# Fitting a minibinder to a cupin protein

Our target is a cupin type-2 domain-containing protein, possibly just one domain of it. The site combines a largely hydrophobic patch of strands with the surrounding loops.

Target sequence: MTELLSTQRTYDAESLVRFSNEKAIVTEIAITPHSSIAVWGVRPGQQVPAHTHPDGQDTWIMVRGELTYYLGDGQKKVISAGQIDVAEPLQVHGAINEGTEDAVFLSIYSAPTLKVIPATP

Starting minibinder, 63 residues: PNYEEIAEFFEGDEEGLDLLEQAWEAYQEGDKETAKKILSELLAQNLSMSQQSEVMNFFAEGQ

Predicted structure:
């Protein structure tokens, strides 16, 4: 095997997450031939706009706080720490922080790169 | 970010800049369905995940 492969296998999402007062921030953690893993920092009032992915599954794992999650067709659900949402290809997902505390979630996409199609919540 | 900051993501990408202009014009005209179709093509340009997020927020919030 070559030195091109990283030996790091464990990560601390709370140490890696970053926030902005202007917008939700995504920080890439790891990209493999099979997946793309990132952590999102979402302050009150910020959102990840509704979208779909045509060719991969996007798994969101809440680490801290709460988000109002878009399910499509006007459906929404509050997702909090410990809960997991799985968006199959072409399923609408996105979220907004309607609370008063910072929110942190992980995203795992089932491919190394993302195709993104904007959607209506 | 404003329009000019978004346009910097496409520096040297003539197709991307053209798509950005088309999406923005459609959005300003209130043709949201057309804007979303063009935005989908725009997001397929060589953008990082962070840049994709910024573009989506720009069009979702208006300005």

All the structures and binding effects here are inferred by computation, not observed in experiments.

At the outset, the binder's helix 4 sets M49 against target V26, A38 and L114, while helix 3 lies along target V116 to P118. Every mutation is in the binder, and we compare each mutant with the baseline, the best design so far.

## Mutant 1

We begin with E to S at position 8, K to E at 36 and N to D at 46, and predicted binding is stronger. Only position 36, in helix 3, reaches the target, grazing P118 and T120 before and after. The contacts don't explain the gain. All three mutations enter the baseline.

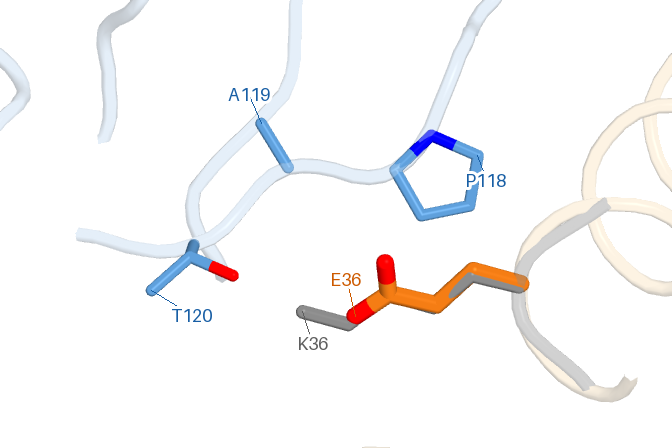
K to E at position 36 near target P118, A119 and T120, with the old side chain gray, the new one orange and target residues blue. Dashes in these pictures mark polar contacts in a single prediction; the text follows the consensus of the predictions, so the two can differ.

## Mutant 2

With E to D at position 36, S to H at 40 and E to R at 54, the design scores far below the baseline. It cannot be placed reliably, so we reason from the old contacts: S40 rests against target I117, and E54 against target K23. Histidine may crowd the former, and arginine may repel the latter.

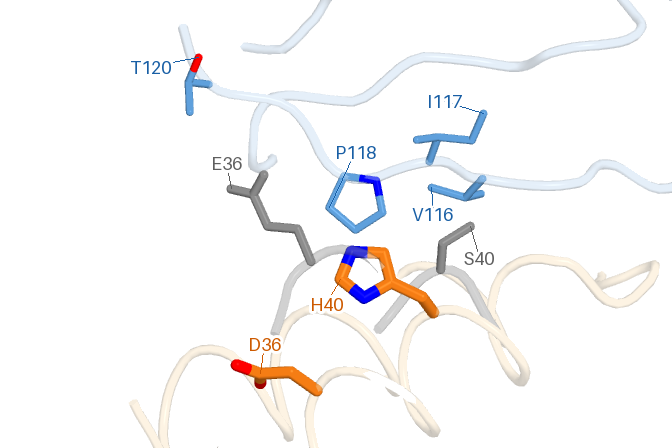
S to H at position 40 and E to D at 36, near target I117, P118 and T120.

## Mutant 3

Next come P to M at position 1, Q to K at 22, W to Y at 24 and M to W at 49. Predicted binding is much weaker, with no dependable arrangement. Of these positions, only 49 is firmly engaged in the baseline, among target V26, E28, A38 and L114. Tryptophan may be too bulky there.

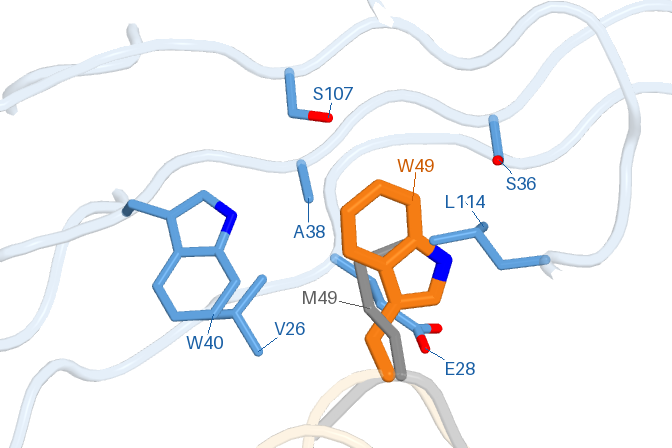
M to W at position 49, with target V26, E28, A38 and L114.

## Mutant 4

Pairing M to L at position 49 with Q to F at 52 underperforms badly in silico. The geometry is uncertain, but leucine, although hydrophobic, may lack methionine's reach. Phenylalanine also cannot make the hydrogen bond that Q52 offers the backbone of target L114.

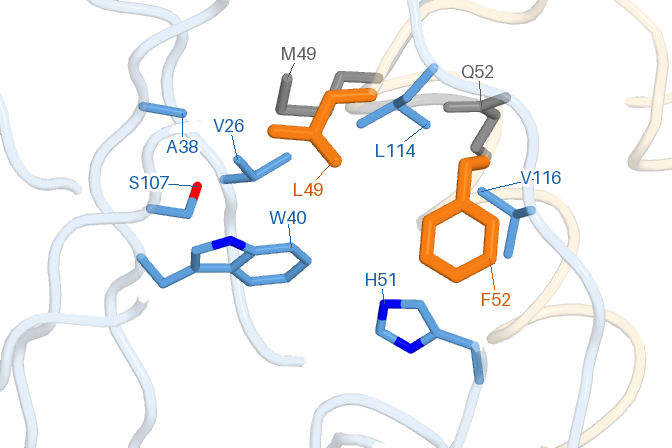
M to L at position 49 and Q to F at 52, with target V26, A38 and L114.

## Mutant 5

What about E to D at position 36 and E to F at 61? Predicted binding is essentially unchanged. D36 settles more closely against target P118, and position 61 trades a faint contact with target E22 for packing against Q47. This extra contact brings no evident benefit, and the baseline stands.

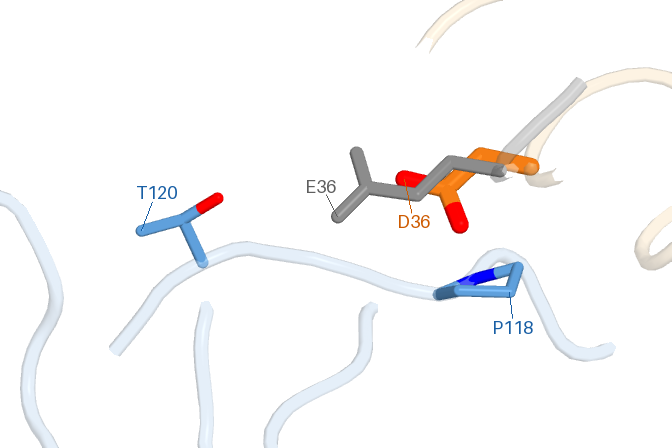
E to D at position 36, beside target P118 and T120.

## Mutant 6

Here we have E to K at position 36, S to V at 40 and M to H at 49, and predicted binding is sharply reduced. No convincing complex emerges. Lysine was tolerated in the starting design, so suspicion falls on branched valine beside target I117 and polar histidine in methionine's mostly hydrophobic seat.

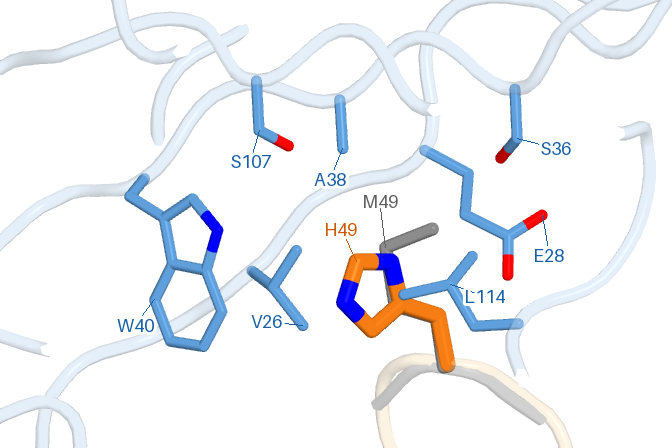
M to H at position 49, with target V26, E28, A38 and L114.

## Mutant 7

Combining L to M at position 43, E to D at 54 and M to F at 56 scores far below the baseline, leaving the binder's placement unresolved. In the baseline, L43 and M56 share target V116 and P118. Reshaping both may spoil that fit, while the shorter aspartate may reach target K23 less easily.

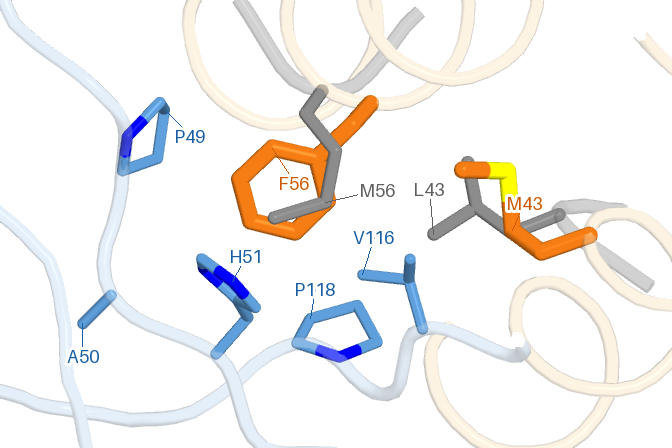
M to F at position 56 and L to M at 43, near target P49, V116 and P118.

## Mutant 8

Now take E to M at position 36 and A to L at 60. The mutant scores about level with the baseline, which we keep. M36 lies against target P118 and A119, and L60 retains alanine's contact with target P49, but binder M56 loses P118. Gains and losses may cancel.

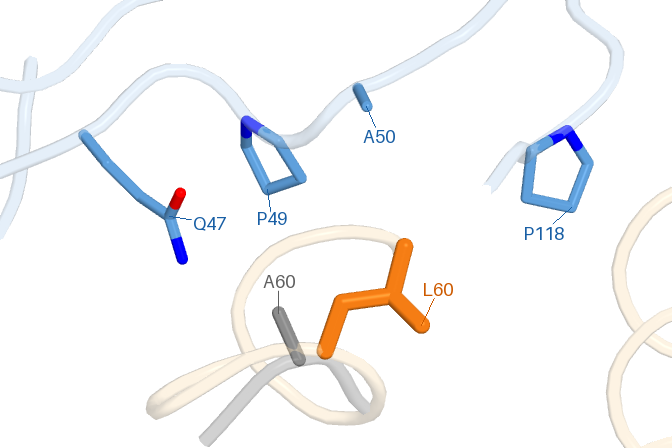
A to L at position 60, near target Q47, P49 and A50.

## Mutant 9

This mutant carries E to K at position 36, I to T at 38, Q to L at 45 and N to D at 57. It outperforms the baseline in silico and replaces it. Positions 38 and 45 make no lasting target contact, and the restored K36 only skims the surface. Where N57 leaned on target P49, D57 brushes K23, A24, Q47 and P49. A negative charge near that lysine plausibly helps, though its effect isn't isolated.

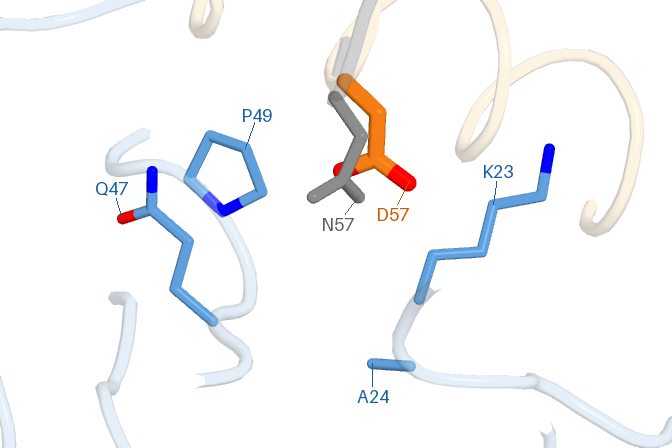
N to D at position 57, with target K23, A24, Q47 and P49.

## Mutant 10

With L to Y at position 39, Q to W at 52 and D to Y at 57, predicted binding is far weaker. W52 exchanges glutamine's hydrogen bond for contact with target W40, V48, H51 and V116, and Y57 engages target K23 and Q47. But the binder shifts: position 39 leaves target P118, and M49 loses target V26 and A38. The rings seem to gain contacts at the expense of the existing fit.

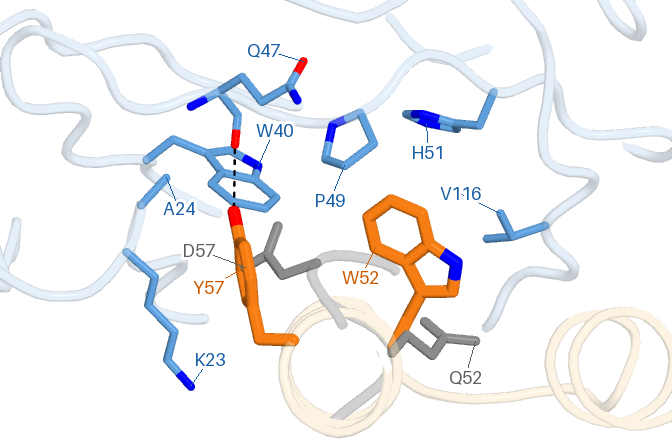
Q to W at position 52 and D to Y at 57, with target K23, W40, Q47 and H51.

## Mutant 11

Changing S to T at position 48 and Q to N at 63 reduces predicted binding. T48 gains a glancing contact with target E28, while position 63 stays clear of the target. Binder M49 swaps target L114 for Y109, a rearrangement that may be costly in this setting.

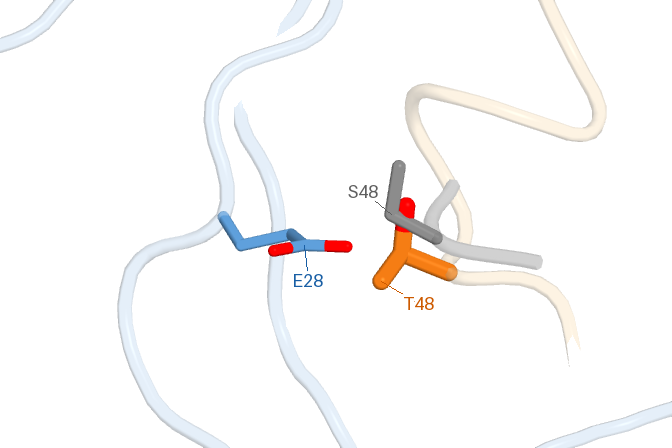
S to T at position 48, beside target E28.

## Mutant 12

Consider L to Y at position 39, S to Y at 53 and E to Q at 54, which together score far below the baseline. Y39 keeps target P118 and adds a hydrogen bond to V116's backbone. Y53 reaches well beyond serine's light contacts, engaging target W40, H51 and their neighbors. Yet Q54 replaces the salt bridge to target K23 with a hydrogen bond, L43 loses target V116, and M49 loses target V26. Crowding and the missing charge could both contribute.

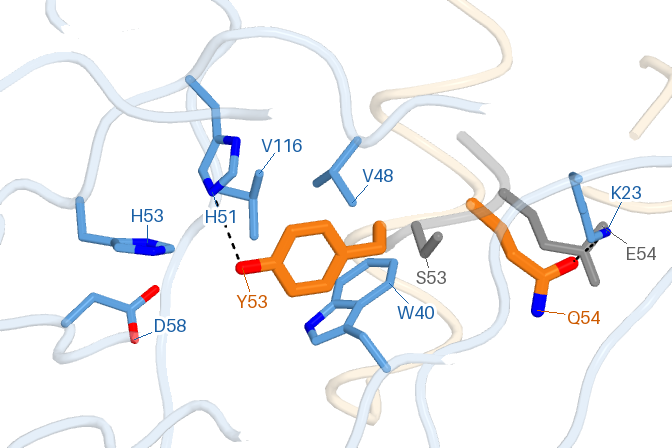
S to Y at position 53 and E to Q at 54, with target K23, W40 and H51.

## Mutant 13

We turn to Q to K at position 28, S to T at 40, M to W at 49 and D to N at 57. Predicted binding is greatly reduced, and the complex is poorly defined. Tryptophan may again overfill the space by target V26 and A38, and asparagine removes a charge near target K23.

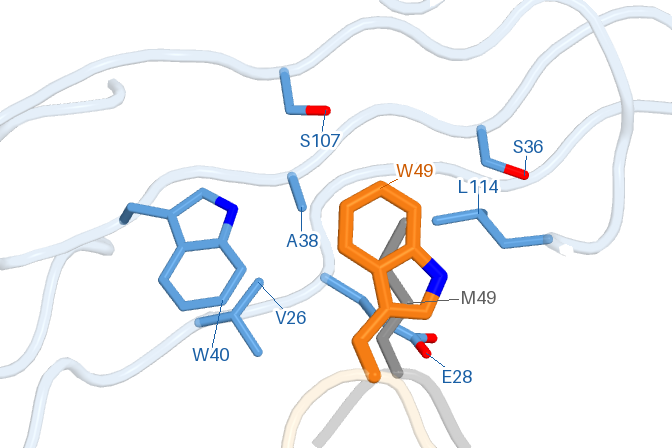
M to W at position 49, among target V26, A38, W40 and L114.

## Mutant 14

Given M to F at position 49 and Q to F at 52, the design heavily underperforms in silico. We have no trustworthy structure, but the likely costs are familiar: a rigid ring in flexible methionine's place, and no side-chain hydrogen bond to target L114.

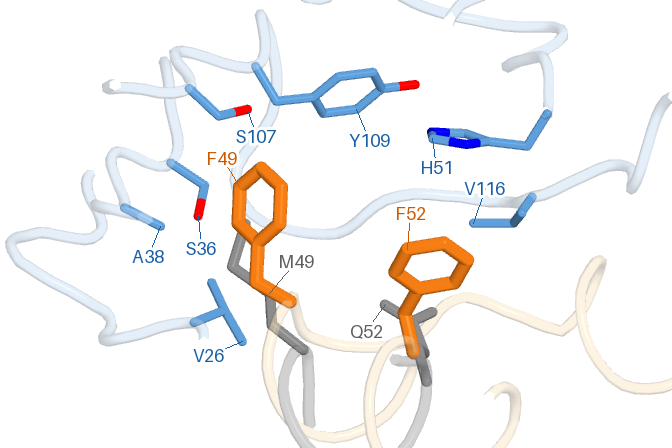
M to F at position 49 and Q to F at 52, with target V26, A38, H51 and V116.

## Mutant 15

After K to E at position 37, S to T at 48 and G to L at 62, predicted binding is improved, and all three carry forward. Only T48 meets the target, lightly, at E28. Elsewhere, binder E5 gains a salt bridge to target K23, and the backbones of binder A44 and L45 hydrogen-bond to target K115, although binder L39, M49 and E54 each lose some packing. Notice that T48 also appears in mutant 11, which scores below its baseline, so the accompanying mutations seem to matter.

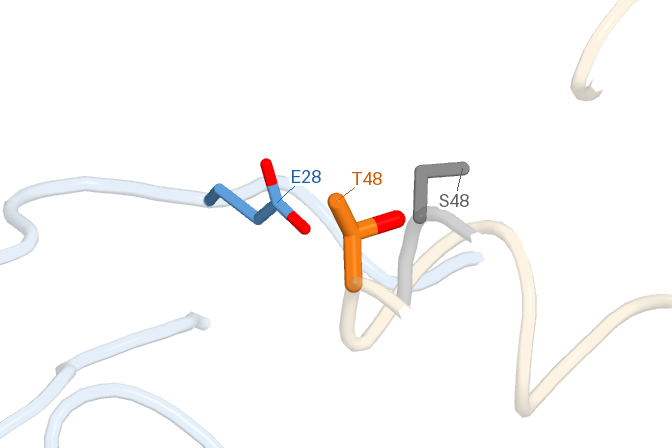
S to T at position 48, with target E28.

## Mutant 16

With E to K at position 21 and Q to K at 51, the mutant scores above the baseline, and both mutations stay. Neither position holds a target contact before or after, so the effect is presumably indirect. Binder L43 and L47 now form backbone-to-backbone hydrogen bonds with target V116 and L114, replacing bonds to target K115 and T113, and binder D46 rests against K115.

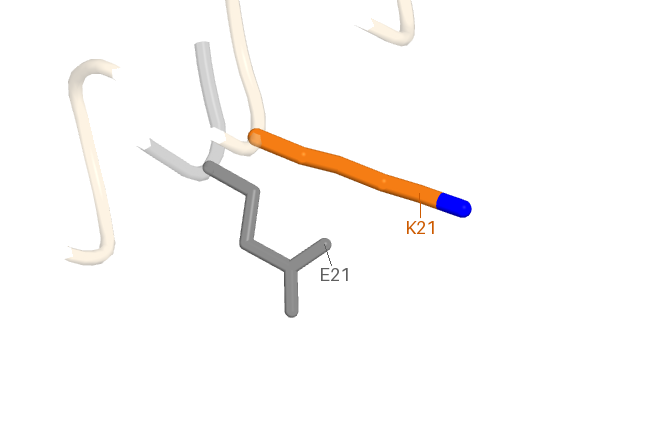
E to K at position 21, with no target residue near enough to draw.

## What this target wants

Mutant 16 is our best design, scoring far above the start with a confidently predicted interface.

Final sequence: PNYEEIASFFEGDEEGLDLLKQAWEAYQEGDKETAKETLSELLALDLTMSKQSEVMDFFAELQ

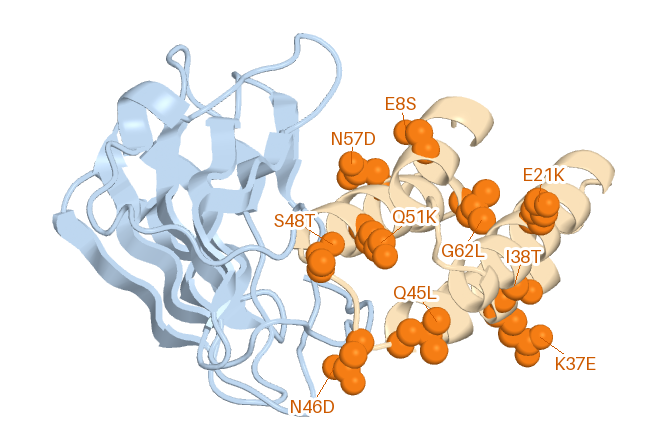
The whole final complex, with the target pale blue, the binder pale orange and side chains that differ from the start as orange spheres.

The predictions favor preserving the core of helix 4, although mutations always come in groups, so individual preferences remain inferences. Flexible M49 suits the strand patch, finishing against target S36, S107, Y109 and L114. Polar Q52 bonds to target L114's backbone, and small S53 fits against target W40. Hydrophobic L43, M56, F59 and A60 together cover target P49, V116 and P118.

Around that core, the predictions favor acids at binder positions 54 and 57 for target K23, hydroxyl groups at 48 and 50 for target E28, and backbone pairing at 43 and 47. Position 36 is permissive. They disfavor designs that replace M49, put aromatic rings at 52 or 53, enlarge S40 or give up E54, even when new contacts appear.